The target is a DUF6265 domain-containing protein from Cytophagales, possibly one domain of it: MLKLSLSLLLVSLLAKTSFAQEQQQMTQKDFDSLHWILGQWERTNTRSGTSATESWRKVSNNRYEGIGVNTRGSDTTFVEHLRLEFKDQKIVYVADVRENATPIYFRIDEITKNGFISKNPDHDFPKVISYQLNANKMSAIISDGKDKKMAFEFVKRR

The starting binder is a nanobody, numbered sequentially along its chain: EVQLVESGGGLVQAGGSLRLSCAASGSNISESIMRWYRQAPGKQRELVASINSRGTINYVDSVKGRFTISRDNAENTLYLQMNSLKPEDTAVYYCWDLYGFNPWDEYWGQGTQVTVSS

Predicted starting complex, target first:
């Protein structure tokens, strides 16, 4: 009786919690743990004739700003403005390009020791952007949350 | 791997029209930011037109009203309709694809020559 009642209650609680999606709340320490991204990063797996950099700086205790720059020879061919921003117990990764009227926001869903996963399920592609640090190397991976992935590899310059 | 193949260039008299095509593979252009660039001899490569994944279009002032960027998602092909062509439009035209709103990787075609005679 008691064991069966407890089992039915646990199943009911799991069903209710699986119906309501929980969002992890972030702290200032969570944001501070992203300090490894600060500095200059150079792409290592670009196609022939191109180069790319990503640079991050601290703007305030709750905001980092990044810039992605692609070049071909001596010509800058693409610029993207990025930020990581802590507000209201959330951390967002923001990407802003000239062709979009408004920036695209990805909410950080998970922070690991040396990485993060950010998501925007309403975006066509990518829906997921993740970064992972391994020593002085950084991998940025974009995906559709399914089987489509693209990986971008960097080494830190400074 | 994304590949872009331009076609439709050629020799045309001033005032004429050409339609450039850029067939894409390895990407889904409906999820891309795409651009047309051009490079005249001895000059820097310049932006001509762009279209984002939502269909928002921009043109450089020198081609507004004469050029039209469009895409056919079913054929995965980007177009540039060029009307009222001028000798100043003579250049190699390049297709550019930033697939999936991907800020770290861009793809270029090999280019197609457009020559406008006076």

Every structure and every effect on binding described here is computed rather than measured.

What does Ile33Val/Gly100Leu do to the starting nanobody? It is predicted to impair binding, and the starting design remains the current lead. Ile33 in CDR1 packs against target Glu99, while Gly100 in CDR3 only grazes target Phe125 and Pro126. The variant has no reliable pose, so the cost could come from shortening one side chain, adding the other, or both.

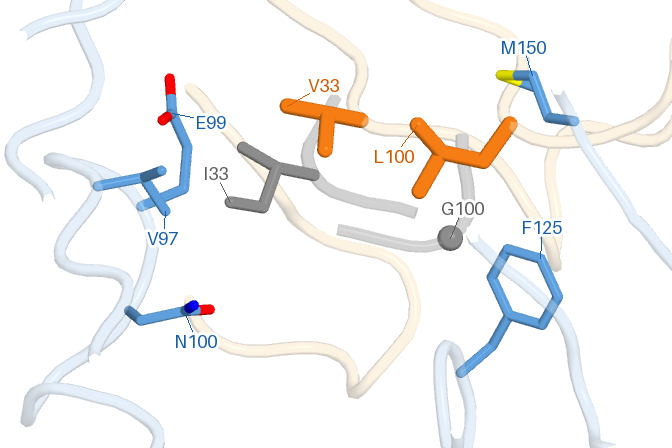
Ile33Val/Gly100Leu near target Glu99 and Phe125, with old side chains in gray, new ones in orange and target residues in blue. These views use one predicted model apiece and draw its polar contacts as dashes; the text counts only contacts that most of the models share.

How does Trp104Gly in CDR3 fare? Predicted binding is improved, and this becomes the current lead. The tryptophan hydrogen-bonds to target Arg43 and Glu54 and packs against Tyr131, Ala140, Ile142, Phe152 and Phe154. Glycine gives all that up and makes a backbone hydrogen bond to target Asn70. Elsewhere, binder Ser53 and Asn102 gain hydrogen bonds to target Asp124 and Glu80, respectively. Removing the large ring probably lets the loop settle more comfortably, which shows that a richly connected side chain can still be dispensable.

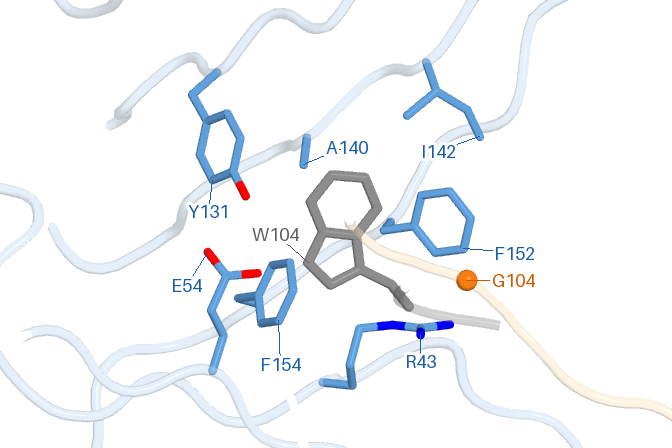
Trp104Gly with target Arg43, Glu54, Tyr131, Ile142, Phe152 and Phe154.

What follows from Leu98Ile/Tyr107Met, both in CDR3? The pair is predicted to be strongly deleterious and is dropped. In the current lead, Leu98 rests on target Phe78 and Tyr107 on target Arg47. Isoleucine branches closer to the backbone, and methionine lacks a flat ring to lay against arginine. Either could matter, but the variant cannot be placed with confidence.

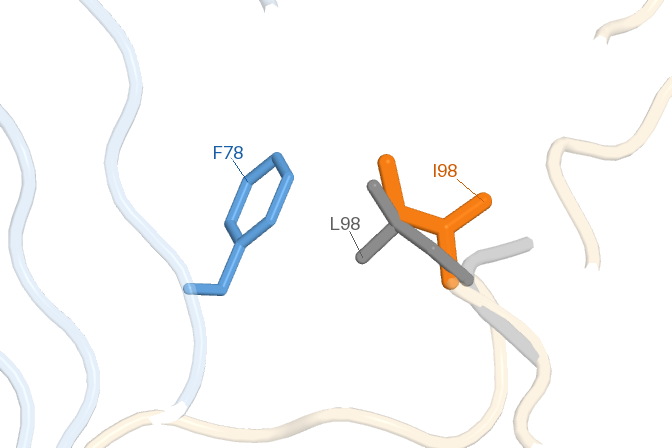
Leu98Ile beside target Phe78, with the variant overlaid on the earlier pose.

What is the effect of Leu98Val/Asn102Asp? Predicted binding is sharply reduced, with no dependable pose, so the current lead stands. Valine has less reach toward target Phe78. Asn102 in CDR3 makes a backbone hydrogen bond to target Glu80 and packs among Leu82, Tyr93, Ala95 and Ile129. Aspartate would bring negative charge to a largely nonpolar spot beside an acid, a plausible liability that this pair does not isolate.

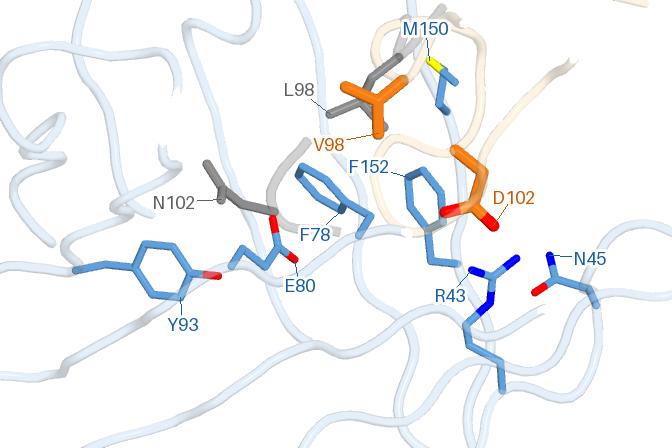
Leu98Val/Asn102Asp near target Phe78, Glu80 and Tyr93, with the variant overlaid on the earlier pose.

How does Phe101Glu/Pro103Gly in CDR3 compare? It is a better predicted binder and takes over as the current lead. Phe101 packs on target Ala95, His123 and Pro126, whereas glutamate keeps His123 and adds a backbone-to-backbone hydrogen bond with Phe125. Pro103 lies against target Ala140, Phe152 and Phe154, whereas glycine bonds through its backbone to Glu80. Binder Asn102 now uses its side chain to bond to target Glu80 and gains packing on Ile104 and Phe106, though binder Ser53 loses its bond. A more flexible loop may satisfy its polar groups better, but the two mutations share the credit.

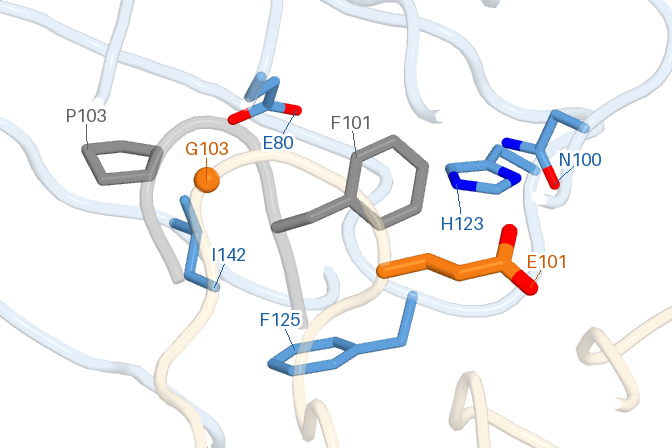
Phe101Glu/Pro103Gly with target Glu80, His123 and Phe125, the old binder overlaid on the new pose.

What happens with Gly100Thr? This mutation is predicted to be harmful and is not kept. Threonine turns the glycine's faint touches on target Phe125 and Ile142 into packing. However, binder Tyr99 loses its contact with that same Phe125, and binder Glu101 loses both its His123 packing and its backbone bond. In this setting the added side chain appears to displace its neighbors.

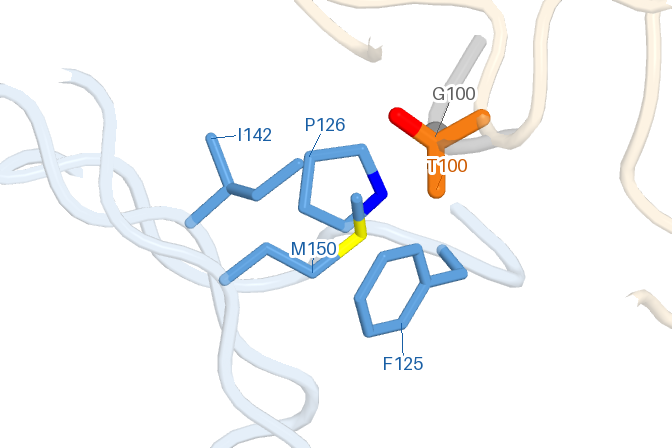
Gly100Thr among target Phe125, Pro126, Ile142 and Met150.

What about Ser50Pro/Gly100Pro? The variant is a much poorer predicted binder, and the current lead is unchanged. Ser50 in CDR2 packs on target Glu99, but in the shifted pose Pro50 only brushes Asp124, while Pro100 meets target Met150. Binder Asn52, Tyr99 and Glu101 all lose packing. Proline restricts the backbone and removes its amide hydrogen, which could distort either site.

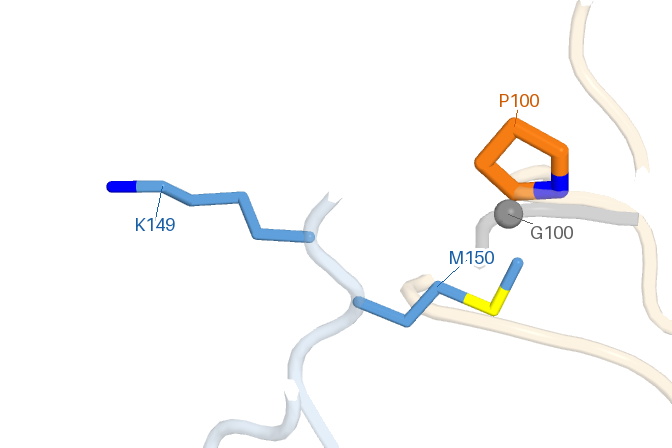
Gly100Pro near target Lys149 and Met150, with the old binder overlaid on the new pose.

Where does Gly103Asp/Tyr107His leave the design? It is predicted to impair binding severely and is set aside. Gly103 bonds through its backbone to target Glu80, so aspartate would add bulk and like charge close to an acid. Histidine offers target Arg47 a smaller ring than tyrosine does. With no trustworthy pose, both explanations remain conjecture.

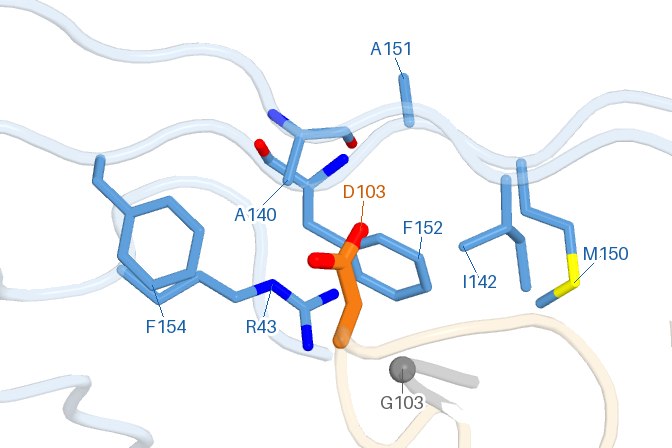
Gly103Asp near target Arg43, Ile142 and Phe152, with the variant overlaid on the earlier pose.

What does Glu106Ile in CDR3 do? It is predicted to be very harmful, leaving no reliable pose, and is discarded. Glu106 packs against target Asn70 and hydrogen-bonds to Thr77, both on strands. Isoleucine's side chain cannot make that bond. Because the mutation comes alone, it suggests that this polar attachment helps hold the loop in place.

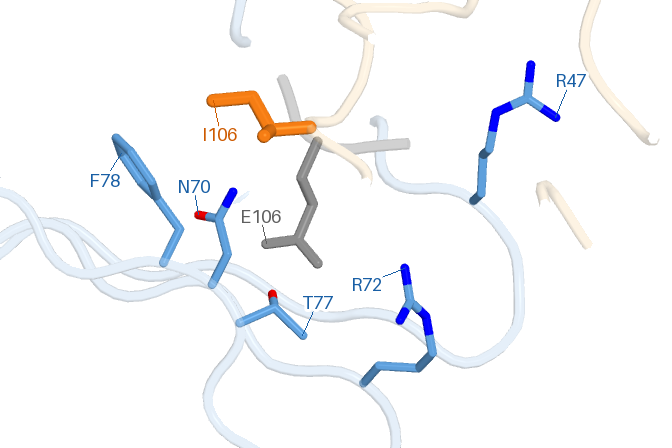
Glu106Ile with target Asn70, Arg72, Thr77 and Phe78.

How does the design respond to Asn28Thr in CDR1? Predicted binding is essentially unchanged, and the current lead is retained. Asparagine has no persistent contact with the target, and threonine only skims target Lys148. Exchanging small polar residues at the rim seems to matter little.

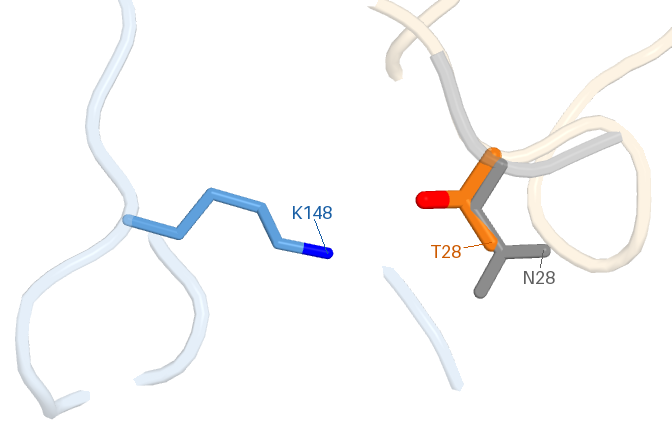
Asn28Thr near target Lys148.

What comes of Asn52Leu/Glu106Leu? The combination is predicted to be highly deleterious and goes no further. Asn52 in CDR2 hydrogen-bonds to the backbone of target Glu99 and to target Asn100. The variant adopts a different pose, with Leu52 hardly reaching target Asp124 and Phe125, and Leu106 packing on Phe78 in place of Asn70 and Thr77. Losing directional bonds at two sites probably frees the binder to move, though their separate costs are unknown.

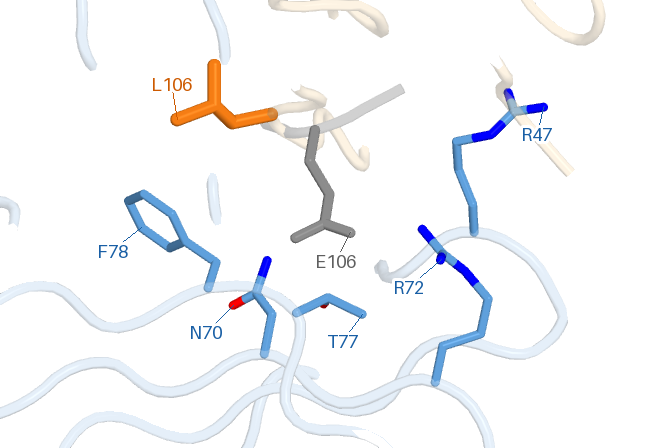
Glu106Leu with target Asn70, Thr77 and Phe78.

How does Asp105Val in CDR3 turn out? Predicted binding is reduced, so aspartate stays. Asp105 forms a salt bridge with target Arg43 and touches Phe152. Valine packs on target Arg47, Met150 and Phe152 but cannot pair with a charge. Binder Glu101 also loses its backbone bond and approaches the like-charged target Glu80, while binder Asn102 trades its Glu80 bond for bonds to target Tyr93 and Tyr131. The extra packing apparently does not repay the lost bridge and the rearranged loop.

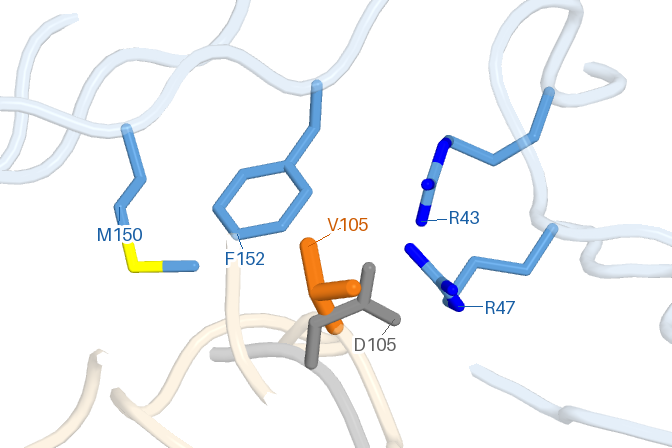
Asp105Val among target Arg43, Arg47, Met150 and Phe152.

What is the result of Glu31Asp/Gly104Ser? It is a far poorer predicted binder and is not carried forward. In CDR1, Asp31 keeps the glutamate's packing on target Phe125 and its salt bridge with Lys148. Ser104 packs on target Phe152, which glycine scarcely meets. Meanwhile binder Glu101 loses its backbone bond, and binder Asn102 leaves target Ala95 and Ile104. These losses hint that a side chain at binder position 104 disturbs the loop, but the aspartate cannot be cleared.

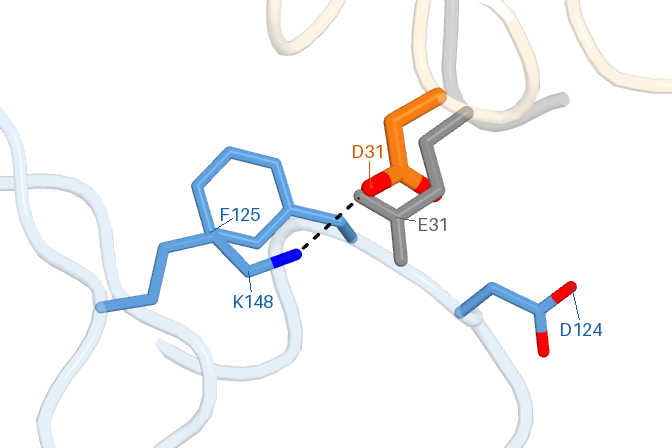
Glu31Asp with target Asp124, Phe125 and Lys148.

What does Ile33Trp bring? Predicted binding is greatly reduced, and the current lead holds. Ile33 fits against target Val97 and Glu99. The variant has no dependable pose to inspect, but the much larger ring may simply not fit against this target loop.

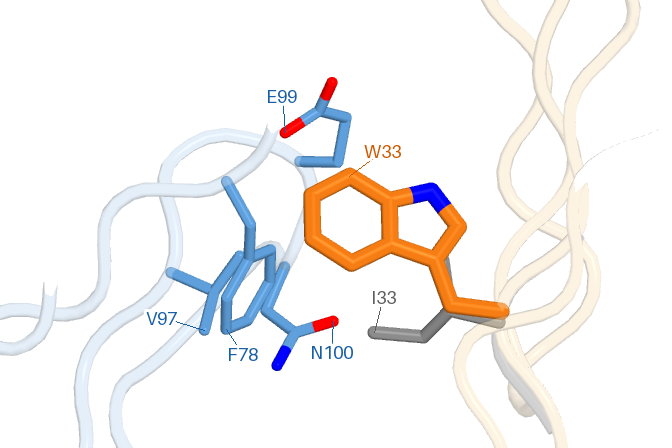
Ile33Trp near target Phe78, Val97, Glu99 and Asn100.

How does Tyr99Ala/Gly100Thr in CDR3 perform? The pair is predicted to be beneficial and becomes the current lead. Alanine gives up the tyrosine's packing on target Phe125 and its hydrogen bond to Lys148, while Thr100 packs on Phe125. Binder Glu101 gains a backbone bond to target Asn100, despite nearing the acidic Asp124, and binder Glu31 gains packing on Asp124. Binder Ile33 and Asn102 shed some contacts. Since Gly100Thr alone is predicted to be harmful, the gain seems to depend on removing the tyrosine, perhaps because that makes room for threonine. Tyr99Ala is not tested alone.

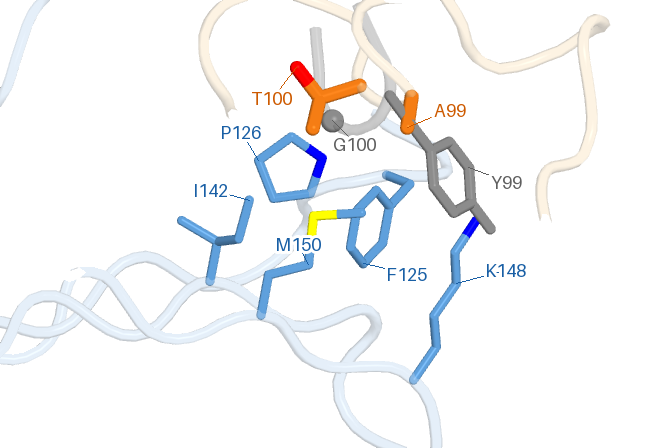
Tyr99Ala/Gly100Thr with target Phe125, Pro126, Lys148 and Met150.

What happens with Ile33Leu/Asp105Leu? It is predicted to impair binding heavily and is dropped. Leu33 changes the shape of the side chain that meets target Glu99, and Leu105 removes the charge that pairs with target Arg43 beside Arg47. No reliable pose separates the two effects, although the result agrees with the earlier losses at both positions.

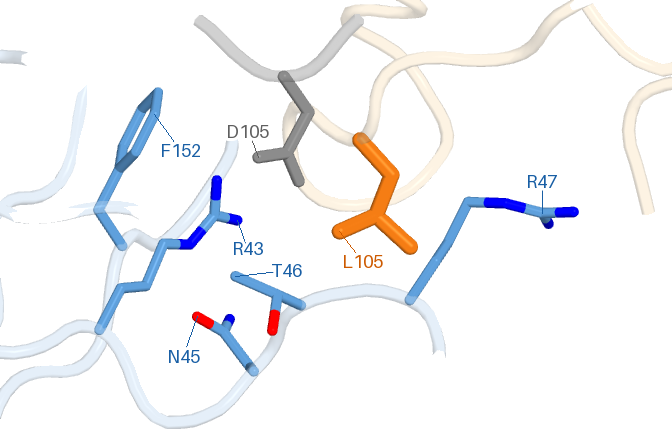
Asp105Leu near target Arg43, Arg47 and Phe152.

The best design overall carries Tyr99Ala/Gly100Thr/Phe101Glu/Pro103Gly/Trp104Gly. It is a far better predicted binder than the start, and its interface is modelled with confidence: EVQLVESGGGLVQAGGSLRLSCAASGSNISESIMRWYRQAPGKQRELVASINSRGTINYVDSVKGRFTISRDNAENTLYLQMNSLKPEDTAVYYCWDLATENGGDEYWGQGTQVTVSS

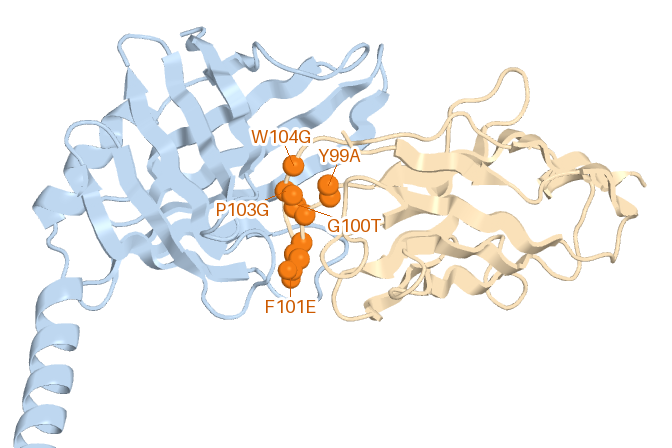
The final complex, with the target in pale blue, the binder in pale orange and the side chains that differ from the start as orange spheres.

Against this target, the predictions favor a slim, flexible CDR3 held by polar contacts. Binder positions 103 and 104 do best as glycine, and Thr100 suits target Phe125 when position 99 is small. Glu101 hydrogen-bonds to the target backbone at Asp124 and Phe125, and Asn102 bonds to target Glu80. The acids at binder positions 105 and 106 are worth keeping, the first for target Arg43 and the second for Asn70 and Thr77.

Around that loop, the favored design keeps hydrophobic Trp96 and Leu98 on target Phe78, and aromatic Tyr107 on target Arg47. Binder Ile33, Arg35, Ser50 and Asn52 surround target Glu99 with compact packing, a salt bridge and hydrogen bonds, while binder Glu31 pairs with target Lys148. These preferences are less certain, since most of these positions change only in pairs or not at all. The predictions argue against bulk at binder positions 33 and 104, against hydrophobic replacements at 105 and 106, and, more tentatively, against proline at 50 or 100 and aspartate at 102 or 103.